Biochemist: The target is a PTS EIIA type-2 domain-containing protein from Lactococcus.

Target sequence: MFEEKVGDLIRPDVFYINQVSKFETVEHILSFMLDALYEKGYTPEEFKADVFKREFFSATSFAYGFAMPHSLKVMANVSCLSVMQLRQPLMWGEFEIRLVLLIAISKADRNYMNMFFEWFNDVVNDPKRYGELLDAKDHAAFVNCIVGNNK

Starting nanobody sequence: EVQLVESGGGLVRAGGSLRLSCAASLRPFELFPSSMGWFRQDPGKEREFVAAIDWMYSETSYPDSVKGRFTISKDNARNAVYLQMNNLKPEDTAVYYCAVGRNLSKDEEAYPYWGQGTQVTVSS

A model of the two together, with the target as the first chain:
């Protein structure tokens, strides 16, 4: 179903929960997550550099407490939302963030990605649901916060 | 509340150039992924799509009437969009409006937020 396809974008093998002290900078986080995407075959070799180029222009962080790093070009081999949930906030540009949503998308999945963002937006604008998302204990709980409440 | 402020309009001779700017007071997260765009309108006529760029991938859209002459760009840190207009023609004379919507639509109905407009006049 449509919900299952949107939820499948959030890949469990590049999902990171309760990360602490291991990452001191945005660069450390991005390098770690991007290397994993390349290793898993989700992204081509040039994806990492393109994401850093995009981030260099301006930080992809939001006052709500999340960041959405992504490439300038639509270039994923396999579409993927890679999530890192930080236990302690990190300064990312102008904002403290606890959630990193690294976006790798192909043109074929753009509609599913747009639907994910609509549902994610609903969660972020509901403080109770957003608190539950930030404190989700595993991949299934995180995904269910996004897609499960729309049923 | 999103407020859009355009600047950079004015009078220019045919063949000249202008650069329009538009700044949004806030990035409207409830419209994520968002796009910013430009429309133009002569009095008594329908609004015409001019250009749009999306926040995430910087993908752009232009009608044939301005393609190759106009370039849209953005500054995500300032929630701003720019329209570089080169090789201007008298038919480019219009009020230019900045708009914010969800995607790269050519339809004005897809853009819930609008600026007040800035006049561009191209003389022969």

Structural biologist: All structures and binding effects here are model predictions, so experiments might show something different.

Biochemist: Numbering sequentially along each chain, the first trial changes the binder's tryptophan 55 to asparagine, in CDR2. What happens?

Structural biologist: It is predicted to be tolerated, with no real change, and the starting design remains the template. Neither version has a reliable placement on the target, so I can't assign contacts to either side chain.

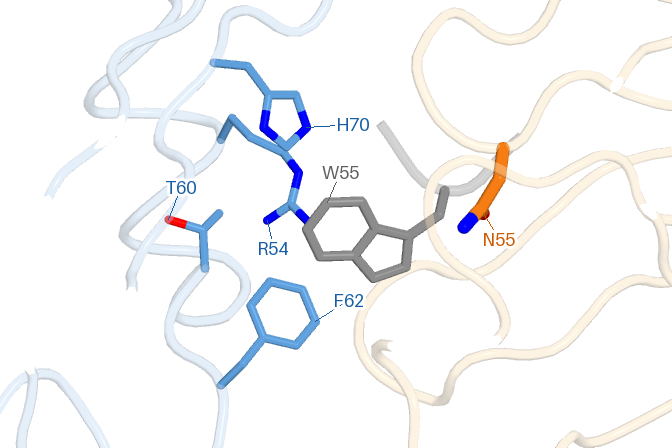
Tryptophan 55 to asparagine, with the old side chain gray, the new one orange, and target Arg54, Thr60, Phe62 and His70 blue. Throughout, dashed lines are the polar contacts of just the one model drawn; the text follows the consensus of the predictions, so the two can differ.

Biochemist: What about methionine 56 to serine with serine 58 to threonine, also in CDR2?

Structural biologist: The pair is expected to hurt. It removes a long hydrophobic side chain at 56 and adds a methyl group at 58, but without a trustworthy pose I can't blame either.

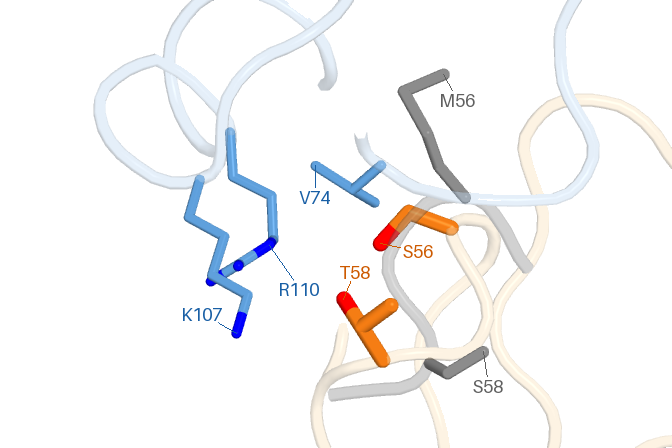
Methionine 56 to serine and serine 58 to threonine, superposed near target Val74, Lys107 and Arg110.

Biochemist: And methionine 56 to histidine alone?

Structural biologist: That variant is predicted to bind worse. A polar ring replaces a flexible, greasy chain, though what either touches is uncertain.

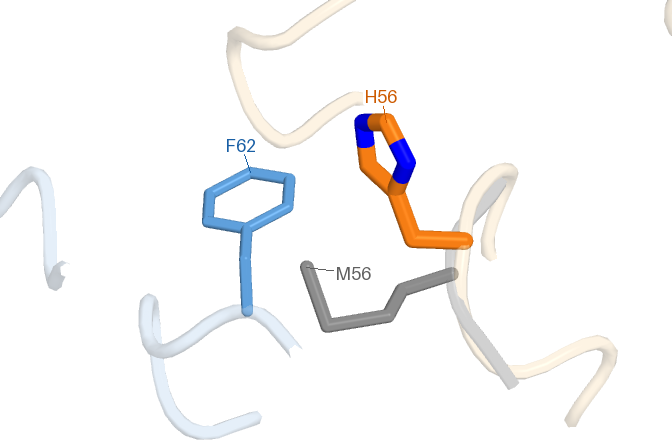
Methionine 56 to histidine, superposed near target Phe62.

Biochemist: In CDR1, how do phenylalanine 29 to aspartate and leucine 31 to aspartate fare together?

Structural biologist: They are predicted to diminish binding. Two hydrophobic groups become negative charges, which are costly to bury, but no dependable pose confirms that explanation.

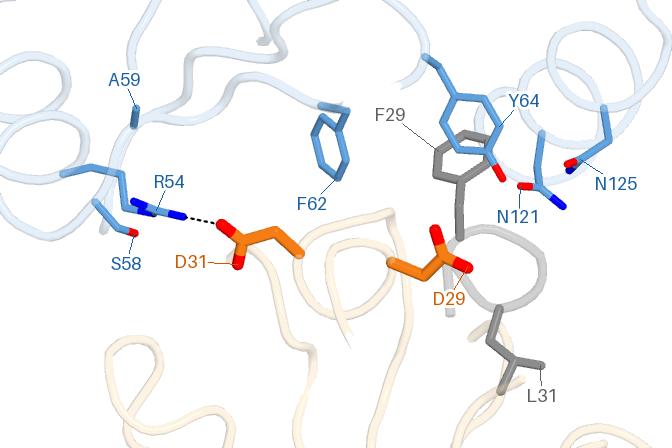
Phenylalanine 29 to aspartate and leucine 31 to aspartate, with target residues including Phe62, Tyr64, Asn121 and Asn125.

Biochemist: What does methionine 56 to threonine do?

Structural biologist: It is expected to hurt. The placement is still unresolved, but together with the histidine result, this suggests that position 56 prefers a nonpolar side chain.

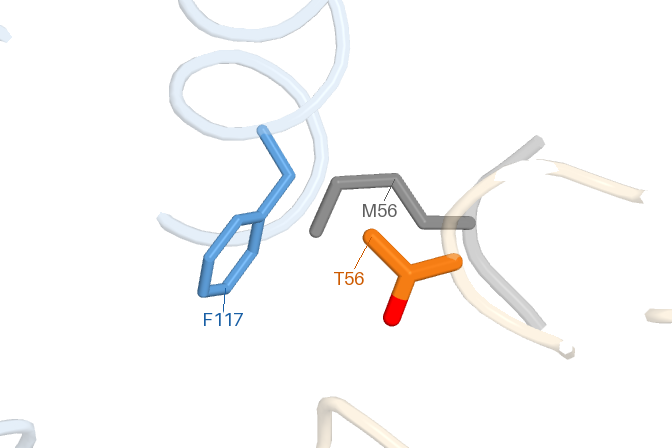
Methionine 56 to threonine, superposed near target Phe117.

Biochemist: How about phenylalanine 29 to tyrosine in CDR1, with glutamate 59 to tyrosine in CDR2?

Structural biologist: The combination is predicted to be damaging. One substitution adds a hydroxyl and the other trades a charge for a ring, with no reliable contacts to explain the loss.

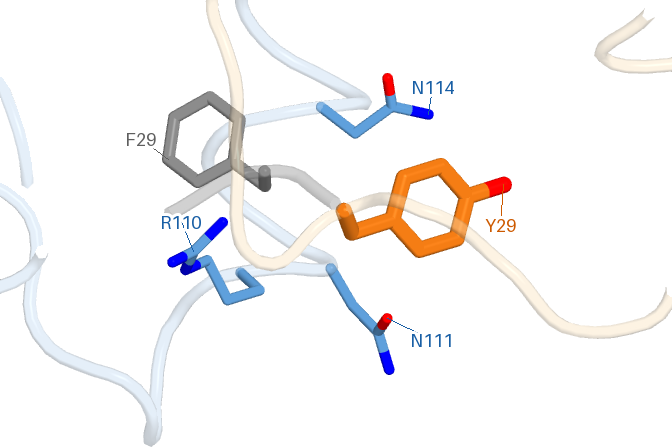
Phenylalanine 29 to tyrosine, superposed near target Arg110, Asn111 and Asn114.

Biochemist: And phenylalanine 32 to aspartate, in CDR1?

Structural biologist: It is predicted to diminish binding, so the template is still the starting design. Losing an aromatic surface may matter, although neither version docks convincingly.

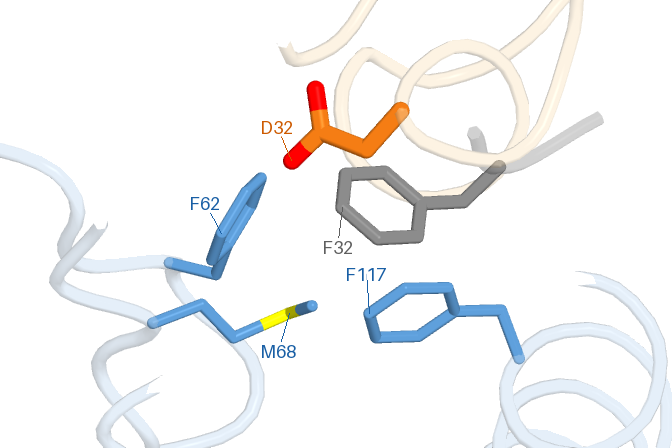
Phenylalanine 32 to aspartate, with target Phe62, Met68 and Phe117.

Biochemist: Next door, what comes of proline 33 to methionine?

Structural biologist: It is predicted to boost binding greatly, and this becomes the template. The binder now has a credible pose, with Met33 resting against Phe117, Glu118 and Asn121 on a target helix. Methionine reaches farther than proline and frees the backbone, and either effect might help CDR1 settle there.

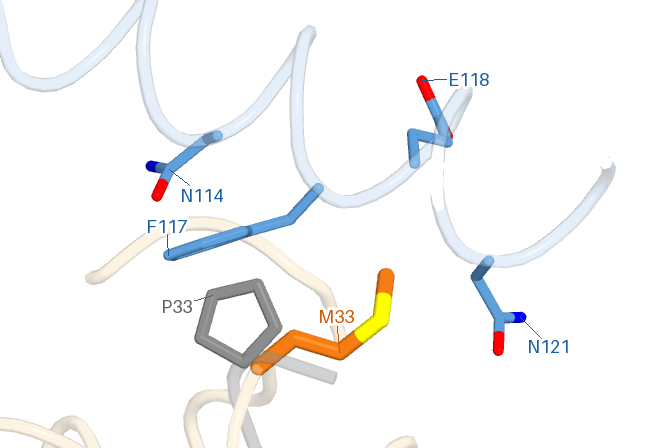
Proline 33 to methionine, with target Asn114, Phe117, Glu118 and Asn121.

Biochemist: On that template, what about aspartate 54 to tyrosine in CDR2, with arginine 102 to glycine in CDR3?

Structural biologist: That is predicted to be severely damaging. In the template, binder Asp54 forms a salt bridge with target Arg110, while binder Arg102 lies against target Glu118 and pairs with its charge. The variant lacks both binder charges and has no clear placement. The lost bridges are a plausible cause, but this trial can't separate them.

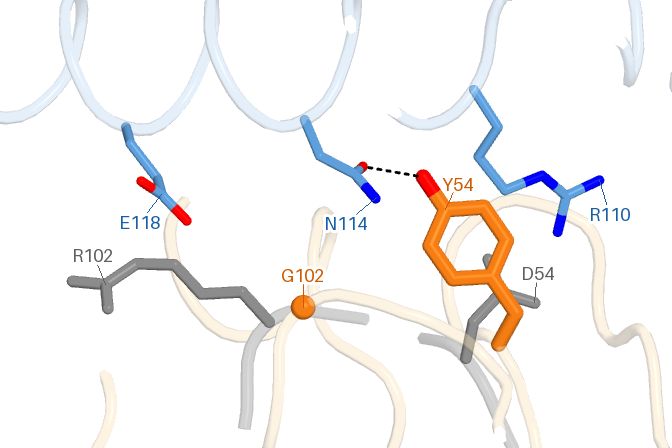
Aspartate 54 to tyrosine and arginine 102 to glycine, with target Arg110, Asn114 and Glu118.

Biochemist: And tyrosine 57 to asparagine in CDR2, with asparagine 103 to glutamine in CDR3?

Structural biologist: The variant is predicted to bind far worse. Binder Tyr57 normally sits against target Lys73, Val74, Ile105 and Arg110, and binder Asn103 hydrogen-bonds to target Asn114. After the substitutions, the pose is uncertain. Asparagine may be too small to replace the ring, glutamine too long for the hydrogen bond, or both.

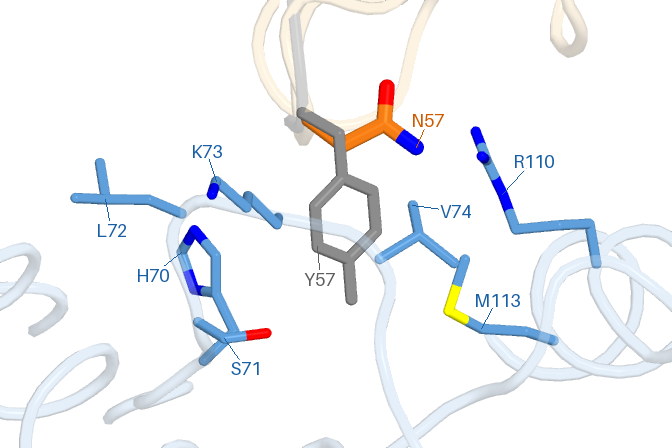
Tyrosine 57 to asparagine, superposed near target residues including Lys73, Val74, Arg110 and Met113.

Biochemist: What does asparagine 103 to isoleucine do by itself?

Structural biologist: It is expected to hurt badly. Isoleucine's side chain can't hydrogen-bond and only grazes target Asn114. Binder Arg27 also loses its hydrogen bond to target Asn125, and binder Arg102 its salt bridge to Glu118. I infer that the small amide helps align the wider interface.

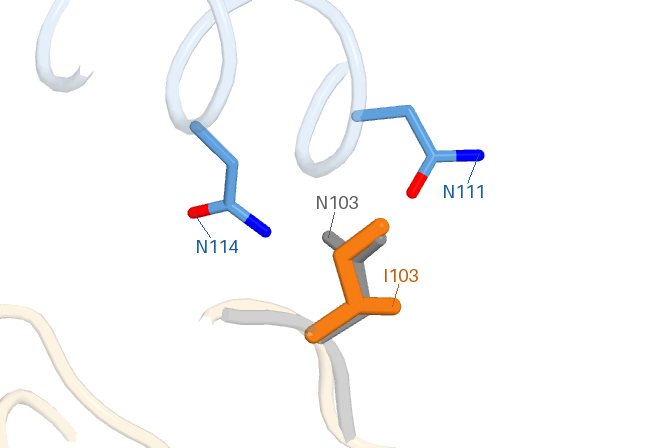
Asparagine 103 to isoleucine, with target Asn111 and Asn114.

Biochemist: How does phenylalanine 32 to asparagine fare?

Structural biologist: It is predicted to diminish binding. The Phe32 ring nestles among target Phe62, Met68, His70 and Phe117, whereas asparagine just brushes Phe62 and His70. Binder Phe29 gains target Tyr64 but loses Met68 and Phe120, and binder Met33 loses Asn121. Binder Arg102 adds a backbone hydrogen bond to target Asn114, apparently too little to offset the lost hydrophobic packing.

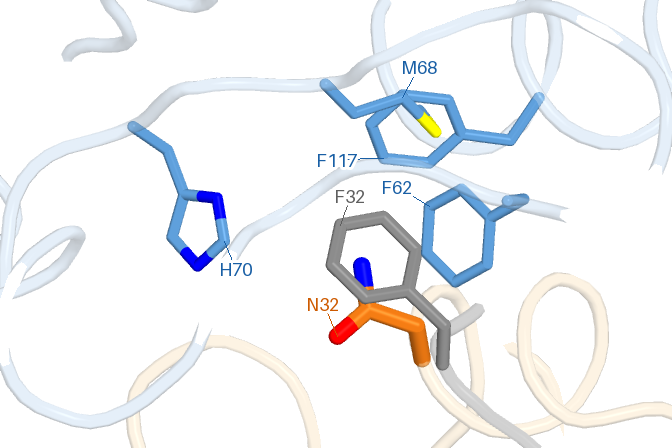
Phenylalanine 32 to asparagine, with target Phe62, Met68, His70 and Phe117.

Biochemist: What about methionine 56 to isoleucine in CDR2, with alanine 110 to aspartate in CDR3?

Structural biologist: The pair is predicted to be advantageous, and both join Met33 in the template. Binder Met56 touches target His70, Ile103, Met113 and Phe117, while Ile56 keeps only His70 and Phe117. Binder position 110 makes no lasting contact before or after. Isoleucine is still nonpolar and less flexible, but the contacts don't explain the gain, and neither substitution can take the credit alone.

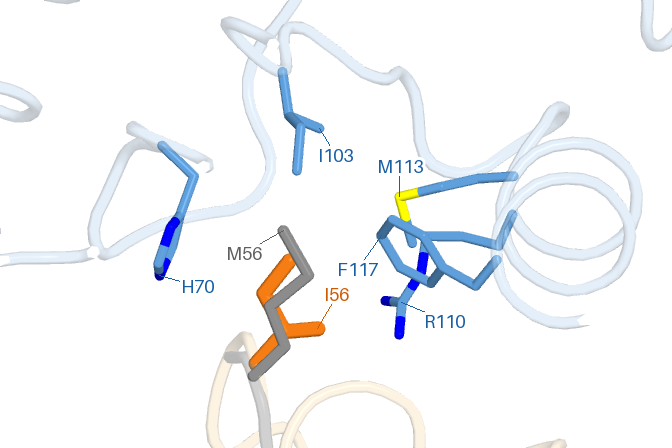
Methionine 56 to isoleucine, with target His70, Ile103, Arg110, Met113 and Phe117.

Biochemist: From there, what happens with phenylalanine 32 to histidine?

Structural biologist: It is predicted to be highly damaging. Histidine still meets target Phe62 and Met68 but loses His70 and Phe117, and binder Met33 parts from target Glu118. A ring alone seems insufficient. Since aspartate and asparagine also fare worse, this patch probably needs phenylalanine's hydrophobic bulk.

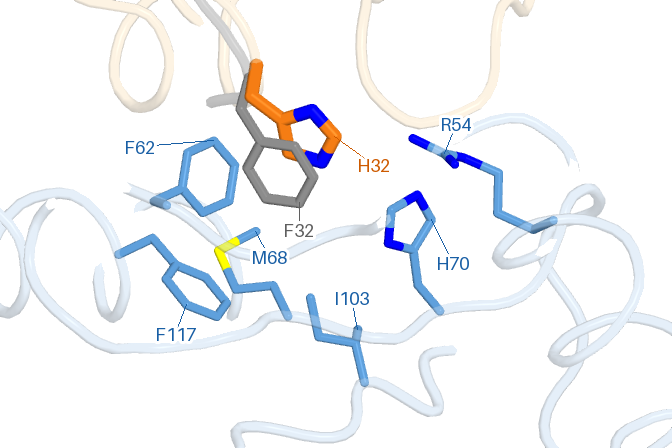
Phenylalanine 32 to histidine, with target residues including Phe62, Met68, His70 and Phe117.

Biochemist: And arginine 102 to isoleucine?

Structural biologist: It is predicted to be tolerated, leaving binding about the same, so the template keeps arginine. Isoleucine gives up the salt bridge to target Glu118 but still leans on that residue and adds contact with Asn114. Packing may therefore compensate for charge here.

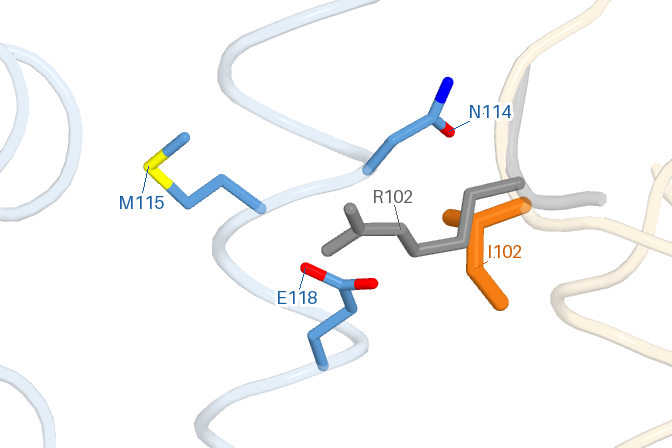
Arginine 102 to isoleucine, with target Asn114, Met115 and Glu118.

Biochemist: How about phenylalanine 32 to threonine with tyrosine 57 to asparagine?

Structural biologist: That variant is predicted to bind much worse. In the template, Phe32 covers target Phe62, Met68, His70 and Phe117, and Tyr57 spans target Lys73, Val74, Ile105, Arg110 and Met113. With small polar groups replacing both rings, no convincing pose remains, perhaps because both patches lose their packing.

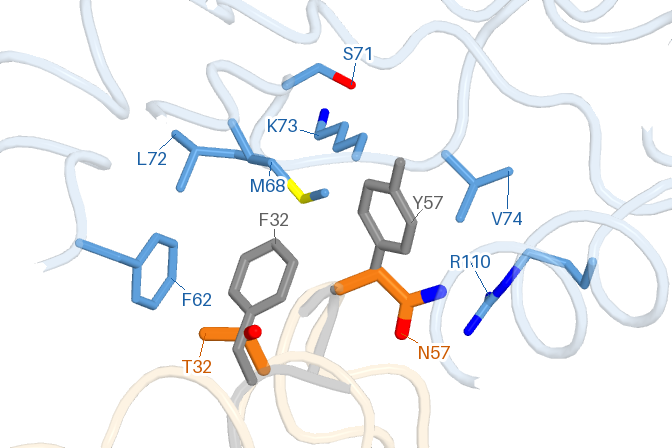
Phenylalanine 32 to threonine and tyrosine 57 to asparagine, superposed near target residues including Phe62, Met68, Val74 and Arg110.

Biochemist: What comes of tyrosine 57 to glutamate with arginine 102 to isoleucine?

Structural biologist: Together they are predicted to diminish binding sharply. The Tyr57 ring and the bridge to target Glu118 are gone, and the binder can't be placed reliably. Because Ile102 alone is tolerated, suspicion falls on Glu57. Even with target Arg110 nearby, a carboxylate seems a poor replacement for a ring against Val74, Ile105 and Met113.

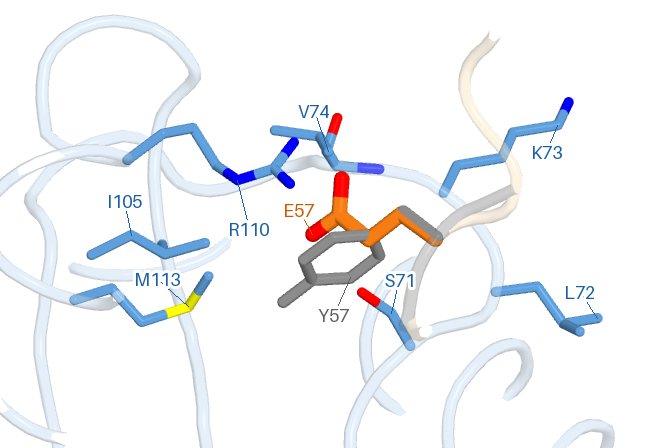
Tyrosine 57 to glutamate, superposed near target residues including Lys73, Val74, Ile105, Arg110 and Met113.

Biochemist: And phenylalanine 29 to tyrosine with tyrosine 57 to valine?

Structural biologist: They are expected to hurt greatly. Binder Phe29 is tucked against target Phe62, Phe66, Met68, Phe120 and Asn121, whereas the variant has no dependable pose. A hydroxyl may fit poorly in that mostly nonpolar site, and valine may be too short to cover Tyr57's patch. Neither effect is isolated.

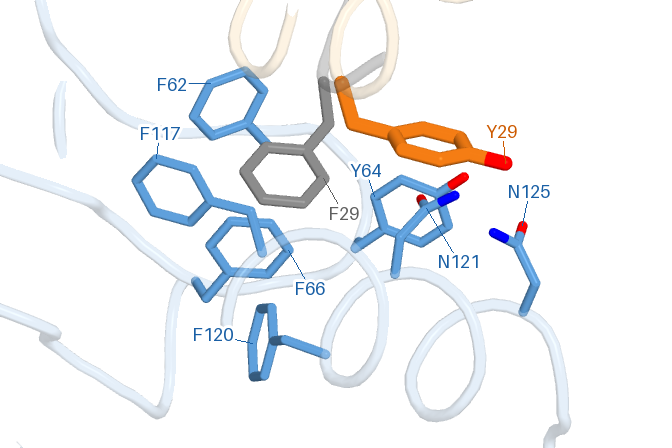
Phenylalanine 29 to tyrosine, superposed near target residues including Phe62, Phe66, Phe120 and Asn121.

Biochemist: Which design is best overall?

Structural biologist: The one carrying proline 33 to methionine, methionine 56 to isoleucine and alanine 110 to aspartate. It is predicted to bind far better than the start, with moderate confidence in its interface.

Final sequence: EVQLVESGGGLVRAGGSLRLSCAASLRPFELFMSSMGWFRQDPGKEREFVAAIDWIYSETSYPDSVKGRFTISKDNARNAVYLQMNNLKPEDTAVYYCAVGRNLSKDEEDYPYWGQGTQVTVSS

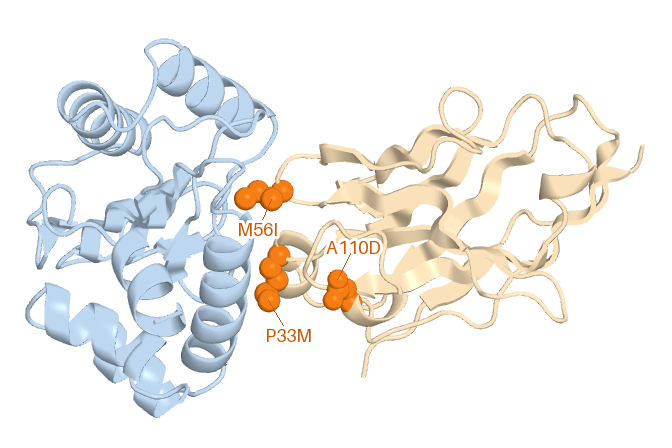
The whole final complex, with the target pale blue, the binder pale orange and the side chains that differ from the start as orange spheres.

Biochemist: So what does this target want from a binder?

Structural biologist: The predictions favor hydrophobic CDR1 side chains over the target's Phe62, Met68, Phe117 and Phe120: phenylalanines at 29 and 32, and methionine at 33, the only substitution that helps on its own. In CDR2, they favor a nonpolar residue at 56 against target His70 and Phe117, and tyrosine at 57 reaching Val74 and Ile105.

Polar contacts complete the modelled interface. Binder Asp54 and Glu59 pair with target Arg110, binder Asn103 hydrogen-bonds to Asn114, and binder Arg27 to Asn125, though only Asn103 is tested alone. Position 102 accepts arginine or isoleucine against target Glu118.

The predictions argue against proline at 33, polar replacements at 32 or 56, and isoleucine at 103. They also disfavor replacing Phe29, Asp54 or Tyr57, although that evidence comes only from paired substitutions.